Antibody design against a Desulfurococcaceae nucleotidyltransferase domain-containing protein

This site poses a problem of mixed chemistry. Its largely helical surface sets leucine, isoleucine and valine among charged residues, many of them acidic, so a binder has to cover nonpolar patches while accommodating the charges beside them. The target is a nucleotidyltransferase domain-containing protein from Desulfurococcaceae, and the binder is an antibody Fv. The complexes are computer predictions, and every effect on binding is judged from them, not measured.

Target sequence: MEKLELLKRWREFSLIVAKAAKEILRDSLKAVYVVGSIAEGKATVYSDIDIAIVVNSIELKNIDVAIDIKLKAEELGLPINTPLDIKIITEDEFRKYLGKIYRKAIEIQIDGKQQLSEHL

Starting design: VH: EVQLVESGGGLVQPGGSLRLSCAASGLTVSGSWLRWVRQAPGKGLEWVSLIDLNGSIDYADSVKGRFIISRHNSKNILYLQMNSLRAEDTAVYFCARWFPFLGGGVWGQGTAVTVSA VL: DIQLTQSPSFLSASVGDRVTITCRASQGIIRRLAWYQQKPGRAPKLLIYAAYYLKSGVPSRFSGSGSGTVFTLTISSLQPEDFATYYCQQSYDNSSTFGQGTKLEIK

A model of the two together, with the target as the first chain:
């Protein structure tokens, strides 16, 4: 099944999603994490690539923002059939979830850290 | 519930000014992509101005230098200051929450502006 | 600016008919095309985004297709509430140009 091959490439695809999120959200993006079964090392053929997009404003917690990010990621090379689950959460929510429903979280390092440093 | 309500339209002489307001509820104007779109009587939709999430602003060529988009964050209002008005500015003006790739997901009902002598 | 030209500008059809509206862009816009419905005196309503995807709450009789420069909106079986003006809109650049519209009227 092609899905398993896509799941193996989760690092590549989560990086594409993180770059897309940075382009859409700019300074409102605080972090991008892979969470769920992939982060816990428990992924199966039924798993999704669960991505938490951490933002500084509750107003950005919106399904249409997640759709916009996915659309941008597709233009950056994300396959349309990628088993992806994007959730947008606030910094406060991430702190509450860590160690609970997010038992592990793998932070995705993006060019935004370098670009942000160059702009400061 | 997300709502956008425009106001400030009316009849004005050519060369005059009006300020349109878009009052938002269920969203914060400082945390949103927002646009003004207009529609002349019997005509199609025409974008007018935008303010993006980071406060970057752009205008249609037909209104550059005459119209000023702004927002008042504590009042949660988006404004369109319209100066040096012309007959061709006659339209219903909509404000909308705009997603960069998806488009206009939430619209107000519009406010009518008539520019005539 | 990217120009969008819709055809036809006016369409007369009956309830139950299948109709297709075409939008042509002056340059490639990938899949960055949306379709809106507007009834008289009302704000536009987003139907289709990214050429294909149905906005939540929009009936499945609406569908979109195309990429690059030519895009279509199809209504498979017209209902009385579908008589309206339809606009395409590009999101490829900041100008977010609209097509001139297609008025769909009851025959």

Numbering runs sequentially along each chain, without a special antibody scheme.

Round 1. The substitution is heavy-chain F99H, in CDR-H3, where the phenylalanine rests against target D64 and V65. The variant is far less likely to bind, by the model, and is dropped. No reliable bound arrangement emerges, so its contacts cannot be read. The smaller, more polar histidine may be a poor cover for this partly nonpolar spot.

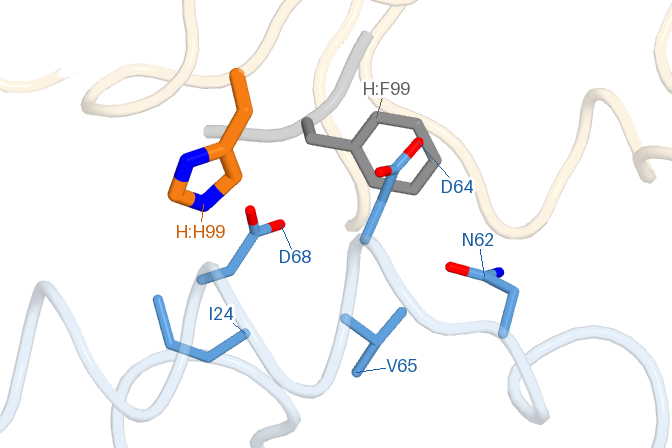
Heavy-chain F99H near target D64, V65 and D68, with the old side chain gray, the new one orange and target residues blue. Only one of the repeated predictions is pictured each time, with dashes for its possible hydrogen bonds; the text follows the consensus of the predictions, so the two can differ.

Round 2. Heavy-chain F99Y adds a hydroxyl to the same ring beside target D64 and V65. The change is predicted to be tolerated, without a gain, and F99 stays. Tyrosine hydrogen-bonds to target N62 and meets D64 and D68 but leaves V65, while heavy-chain P100 reaches target I24. Taken with round 1, this suggests that the six-membered ring matters more than added polarity.

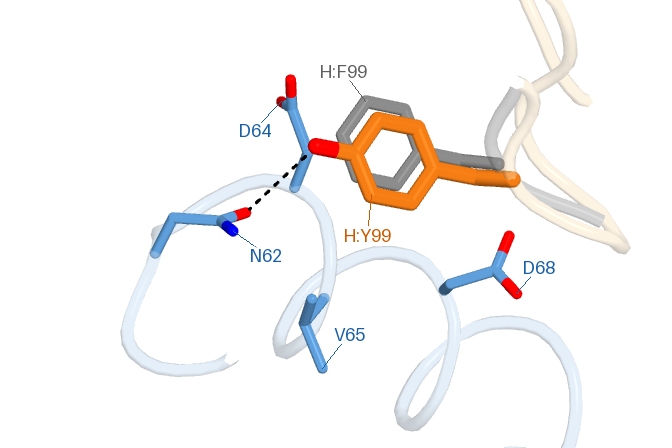
Heavy-chain F99Y with target N62, D64, V65 and D68.

Round 3. Heavy-chain F101Q is paired with light-chain Y49H. F101, in CDR-H3, lies against target I24, D68, L71 and K72, with a backbone hydrogen bond to D68; framework residue Y49 covers target I67 and L71. The pair is predicted to weaken binding and is discarded. Q101 keeps its predecessor's contacts except I24, and H49 makes no lasting contact. Reduced nonpolar cover is a plausible cause, though either substitution could be responsible.

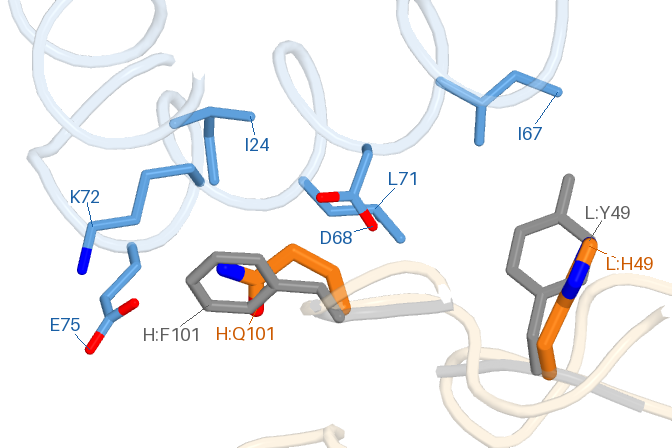
Heavy-chain F101Q and light-chain Y49H with target I24, I67, D68, L71 and K72.

Round 4. Next come heavy-chain L27G in CDR-H1 and D52W in CDR-H2. L27 only grazes target E59, and D52 has no persistent partner on the target. This design comes out behind in the prediction and is not kept. Neither new residue engages the target, and heavy-chain W33 loses target L60. The effect may be indirect, with a flexible glycine or a bulky tryptophan disturbing the loops.

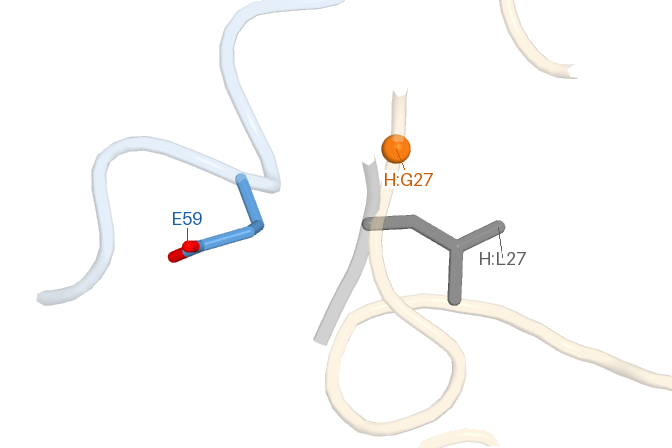
Heavy-chain L27G beside target E59.

Round 5. Heavy-chain L102I alters a CDR-H3 leucine that touches target D64 and I67 and hydrogen-bonds to D68 through its backbone. The substitution is predicted to strengthen binding, making this the best design so far. Isoleucine keeps the same partners, and heavy-chain F101 loses target I24, so the contacts do not explain the gain. Branching closer to the backbone might fit the helix better or steady the loop.

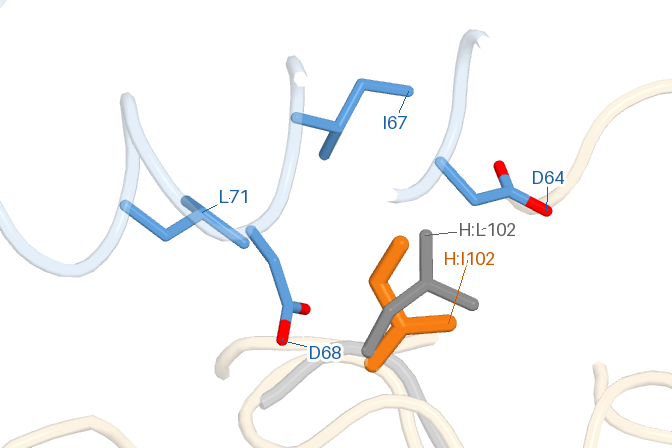
Heavy-chain L102I with target D64, I67, D68 and L71.

Round 6. Heavy-chain G31Y in CDR-H1 comes with light-chain I30K in CDR-L1. The glycine brushes target E59 and L60, and the isoleucine brushes target E75. The result is a better predicted binder, and both substitutions carry forward. Y31 spreads over target S57, E59 and L60, K30 lies against E75, and heavy-chain F99 gives up a contact with target N62. The ring probably fills empty space, and lysine may suit its acidic neighbor, but this round cannot divide the credit.

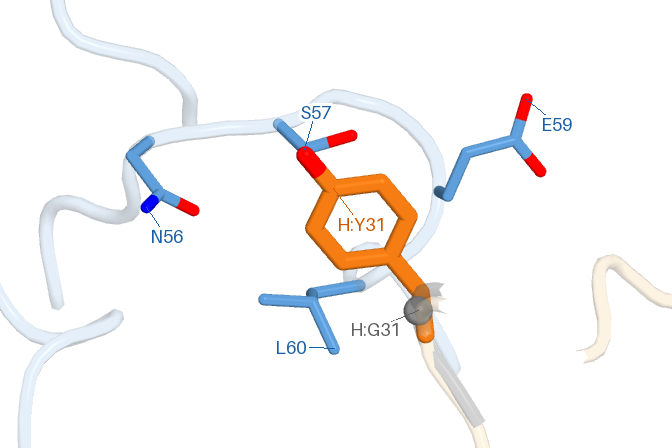
Heavy-chain G31Y with target N56, S57, E59 and L60.

Round 7. The substitutions are heavy-chain T28S and F101L. T28, in CDR-H1, touches and hydrogen-bonds to target E59; F101 at this stage meets target D68, L71, K72 and E75. Together they are predicted to be advantageous, and both join the best design so far. S28 stays against E59 without the hydrogen bond, while L101 loses E75 but keeps the rest, including the backbone bond to D68. These losses offer no clear explanation, although a smaller nonpolar side chain could sit more comfortably against the helix.

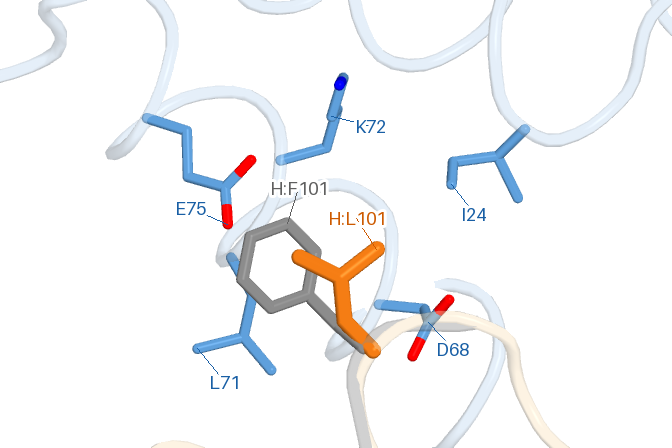
Heavy-chain F101L with target D68, L71, K72 and E75.

Round 8. Heavy-chain L27K is combined with light-chain R32N. L27 is at the fringe of target E59, while R32, in CDR-L1, forms a salt bridge with target E75 close to the like-charged K72. The model rates the pair less likely to bind, so it is set aside. K27 remains marginal, and N32 makes a neutral hydrogen bond to E75. On the heavy chain, S28 gains a backbone bond to target E59, F99 meets N62 and P100 meets D68. Losing the salt bridge or the leucine may outweigh these additions.

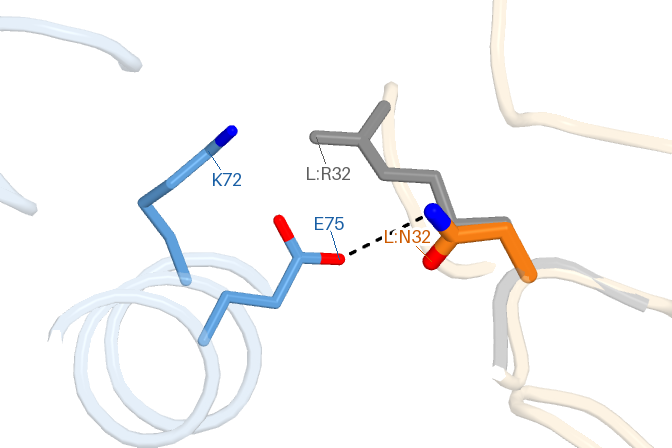
Light-chain R32N with target K72 and E75.

Round 9. Light-chain K30T replaces a lysine that now only skims target E75. Predicted binding is essentially unchanged, and K30 remains. Threonine is just as peripheral. The positive charge therefore seems dispensable, which points toward heavy-chain Y31 as the likelier source of the gain in round 6.

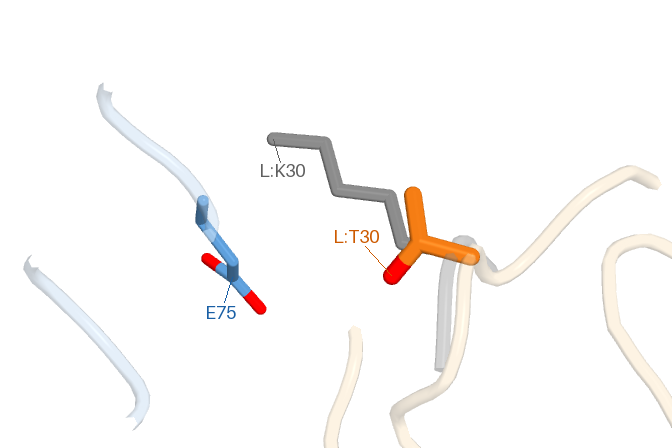
Light-chain K30T beside target E75.

Round 10. Heavy-chain N54D in CDR-H2 accompanies light-chain R31Q in CDR-L1. N54 has slight contact with target R26, and R31 forms a salt bridge with target E74. The variant comes out level in the prediction and is not adopted. D54 makes a salt bridge with R26, Q31 disengages, and heavy-chain P100 picks up target D68. One bridge may offset the other, or both may contribute little.

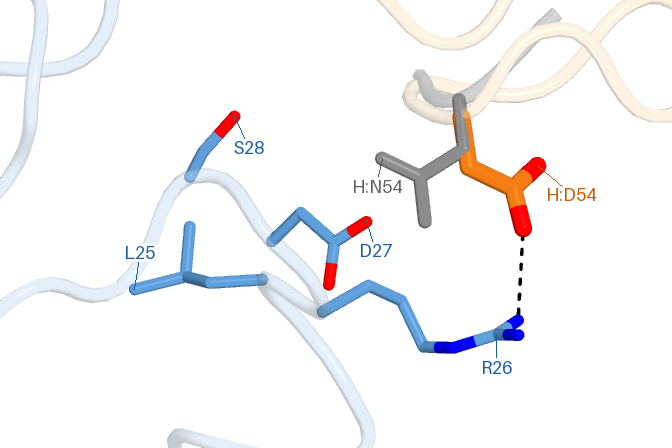
Heavy-chain N54D with target L25, R26, D27 and S28.

Round 11. Heavy-chain L27F and light-chain A50L enlarge two residues: L27 on the margin of target E59, and A50, in CDR-L2, against target L71. The combination is predicted to be damaging and goes no further. Both keep the same partners. Nearby, light-chain R32 presses closer to target E75, light-chain Y53 hydrogen-bonds to E74, and heavy-chain P100 meets D68, none of which explains the decline. Leucine may crowd L71, but every variant lacking heavy-chain L27 has fallen behind, so that residue may instead support its loop.

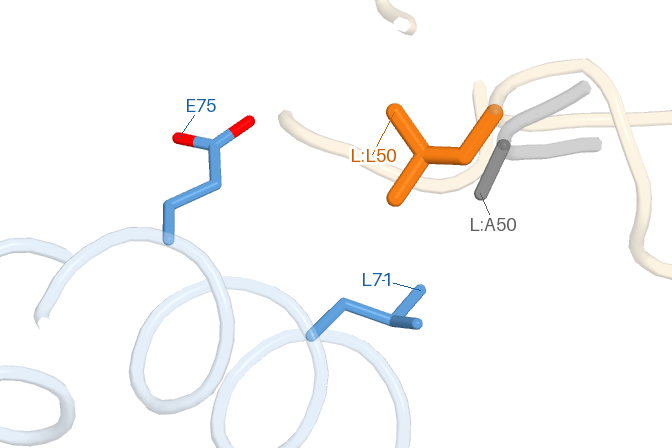
Light-chain A50L with target L71 and E75.

Round 12. Heavy-chain S28A and light-chain Y49F each remove a hydroxyl, from the serine touching target E59 and the tyrosine covering target I67 and L71. Both together are predicted to be tolerated, with no advantage, so the best design so far stands. A28 and F49 preserve those contacts. Neither hydroxyl appears essential, and the contrast with H49 in round 3 suggests that the larger, less polar ring is what covers this patch.

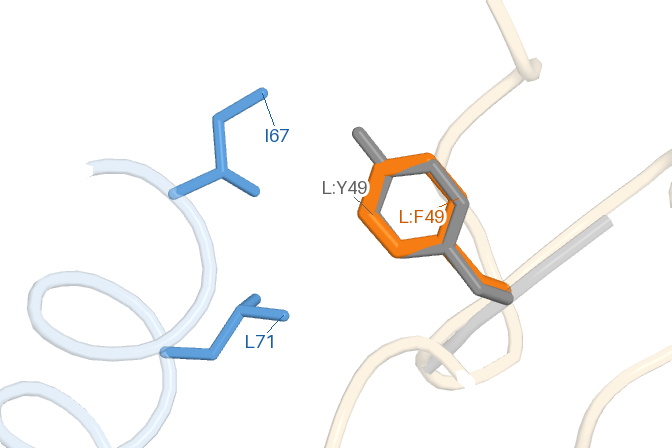
Light-chain Y49F with target I67 and L71.

Round 13. Heavy-chain Y31W enlarges the ring lying across target S57, E59 and L60. The model finds it about equally likely to bind, and Y31 is retained. Tryptophan keeps these contacts, reaches target N56 and hydrogen-bonds to S57. Tyrosine may already cover the useful surface.

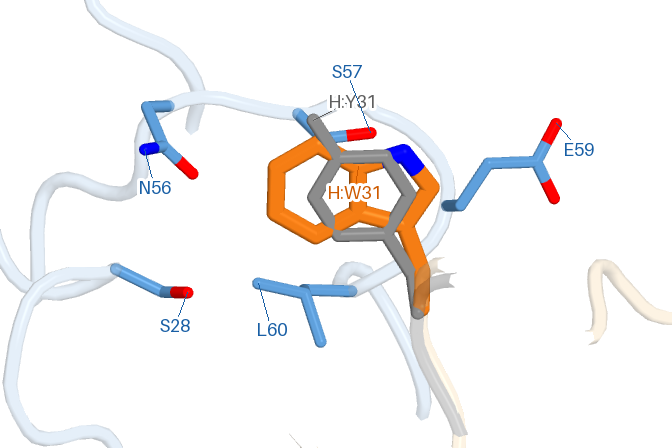
Heavy-chain Y31W with target N56, S57, E59 and L60.

Round 14. Heavy-chain L101V is paired with light-chain R31K. L101 touches target D68, L71 and K72, and R31 bridges to target E74. The prediction shows no real difference, and neither is kept. V101 loses K72 but holds L71 and the backbone bond to D68. K31 loses the bridge and merely grazes target I80, while light-chain R32 draws closer to E75. As round 10 allows, the E74 bridge may be optional.

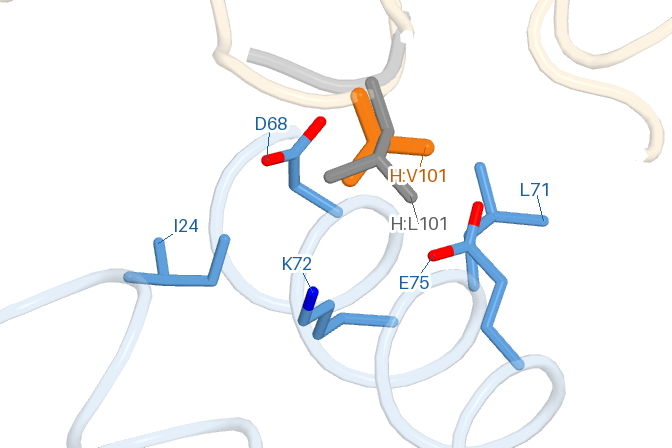
Heavy-chain L101V with target D68, L71 and K72.

The best design overall is that of round 7, carrying heavy-chain T28S, G31Y, F101L and L102I with light-chain I30K. It is a far better predicted binder than the start, with a confidently modelled interface.

Final design: VH: EVQLVESGGGLVQPGGSLRLSCAASGLSVSYSWLRWVRQAPGKGLEWVSLIDLNGSIDYADSVKGRFIISRHNSKNILYLQMNSLRAEDTAVYFCARWFPLIGGGVWGQGTAVTVSA VL: DIQLTQSPSFLSASVGDRVTITCRASQGIKRRLAWYQQKPGRAPKLLIYAAYYLKSGVPSRFSGSGSGTVFTLTISSLQPEDFATYYCQQSYDNSSTFGQGTKLEIK

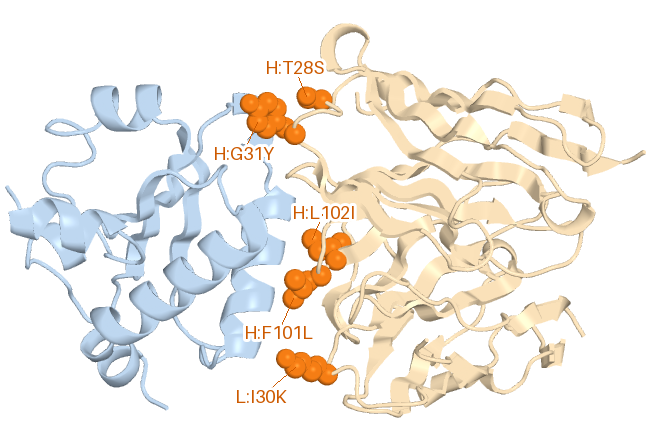
The whole final complex, with the target pale blue, the binder pale orange and side chains that differ from the start as orange spheres.

The predictions favor nonpolar cover along the target helix from D64 to K72. On the heavy chain, this means phenylalanine or tyrosine at 99, leucine or valine at 101 and isoleucine at 102, with the last two hydrogen-bonding to target D68 through their backbones. On the light chain, tyrosine or phenylalanine at 49, along with A50 and Y53, covers target L71 and its surroundings. A second patch, around target I24, L25 and L60, takes heavy-chain W33, L53, P100 and a large aromatic residue at 31.

At the edges, the favored design keeps salt bridges from light-chain R32 to target E75 and K55 to D64, though the latter is untested. Light-chain 30 and 31 look permissive, and heavy-chain 28 accepts serine or alanine. The clearest thing to avoid is histidine at heavy-chain 99. Paired substitutions also caution against replacing heavy-chain L27 or light-chain R32, putting glutamine at heavy-chain 101 or histidine at light-chain 49, and adding bulk at heavy-chain 52 or light-chain 50. Extra polar contacts alone bring no reliable gain in predicted binding.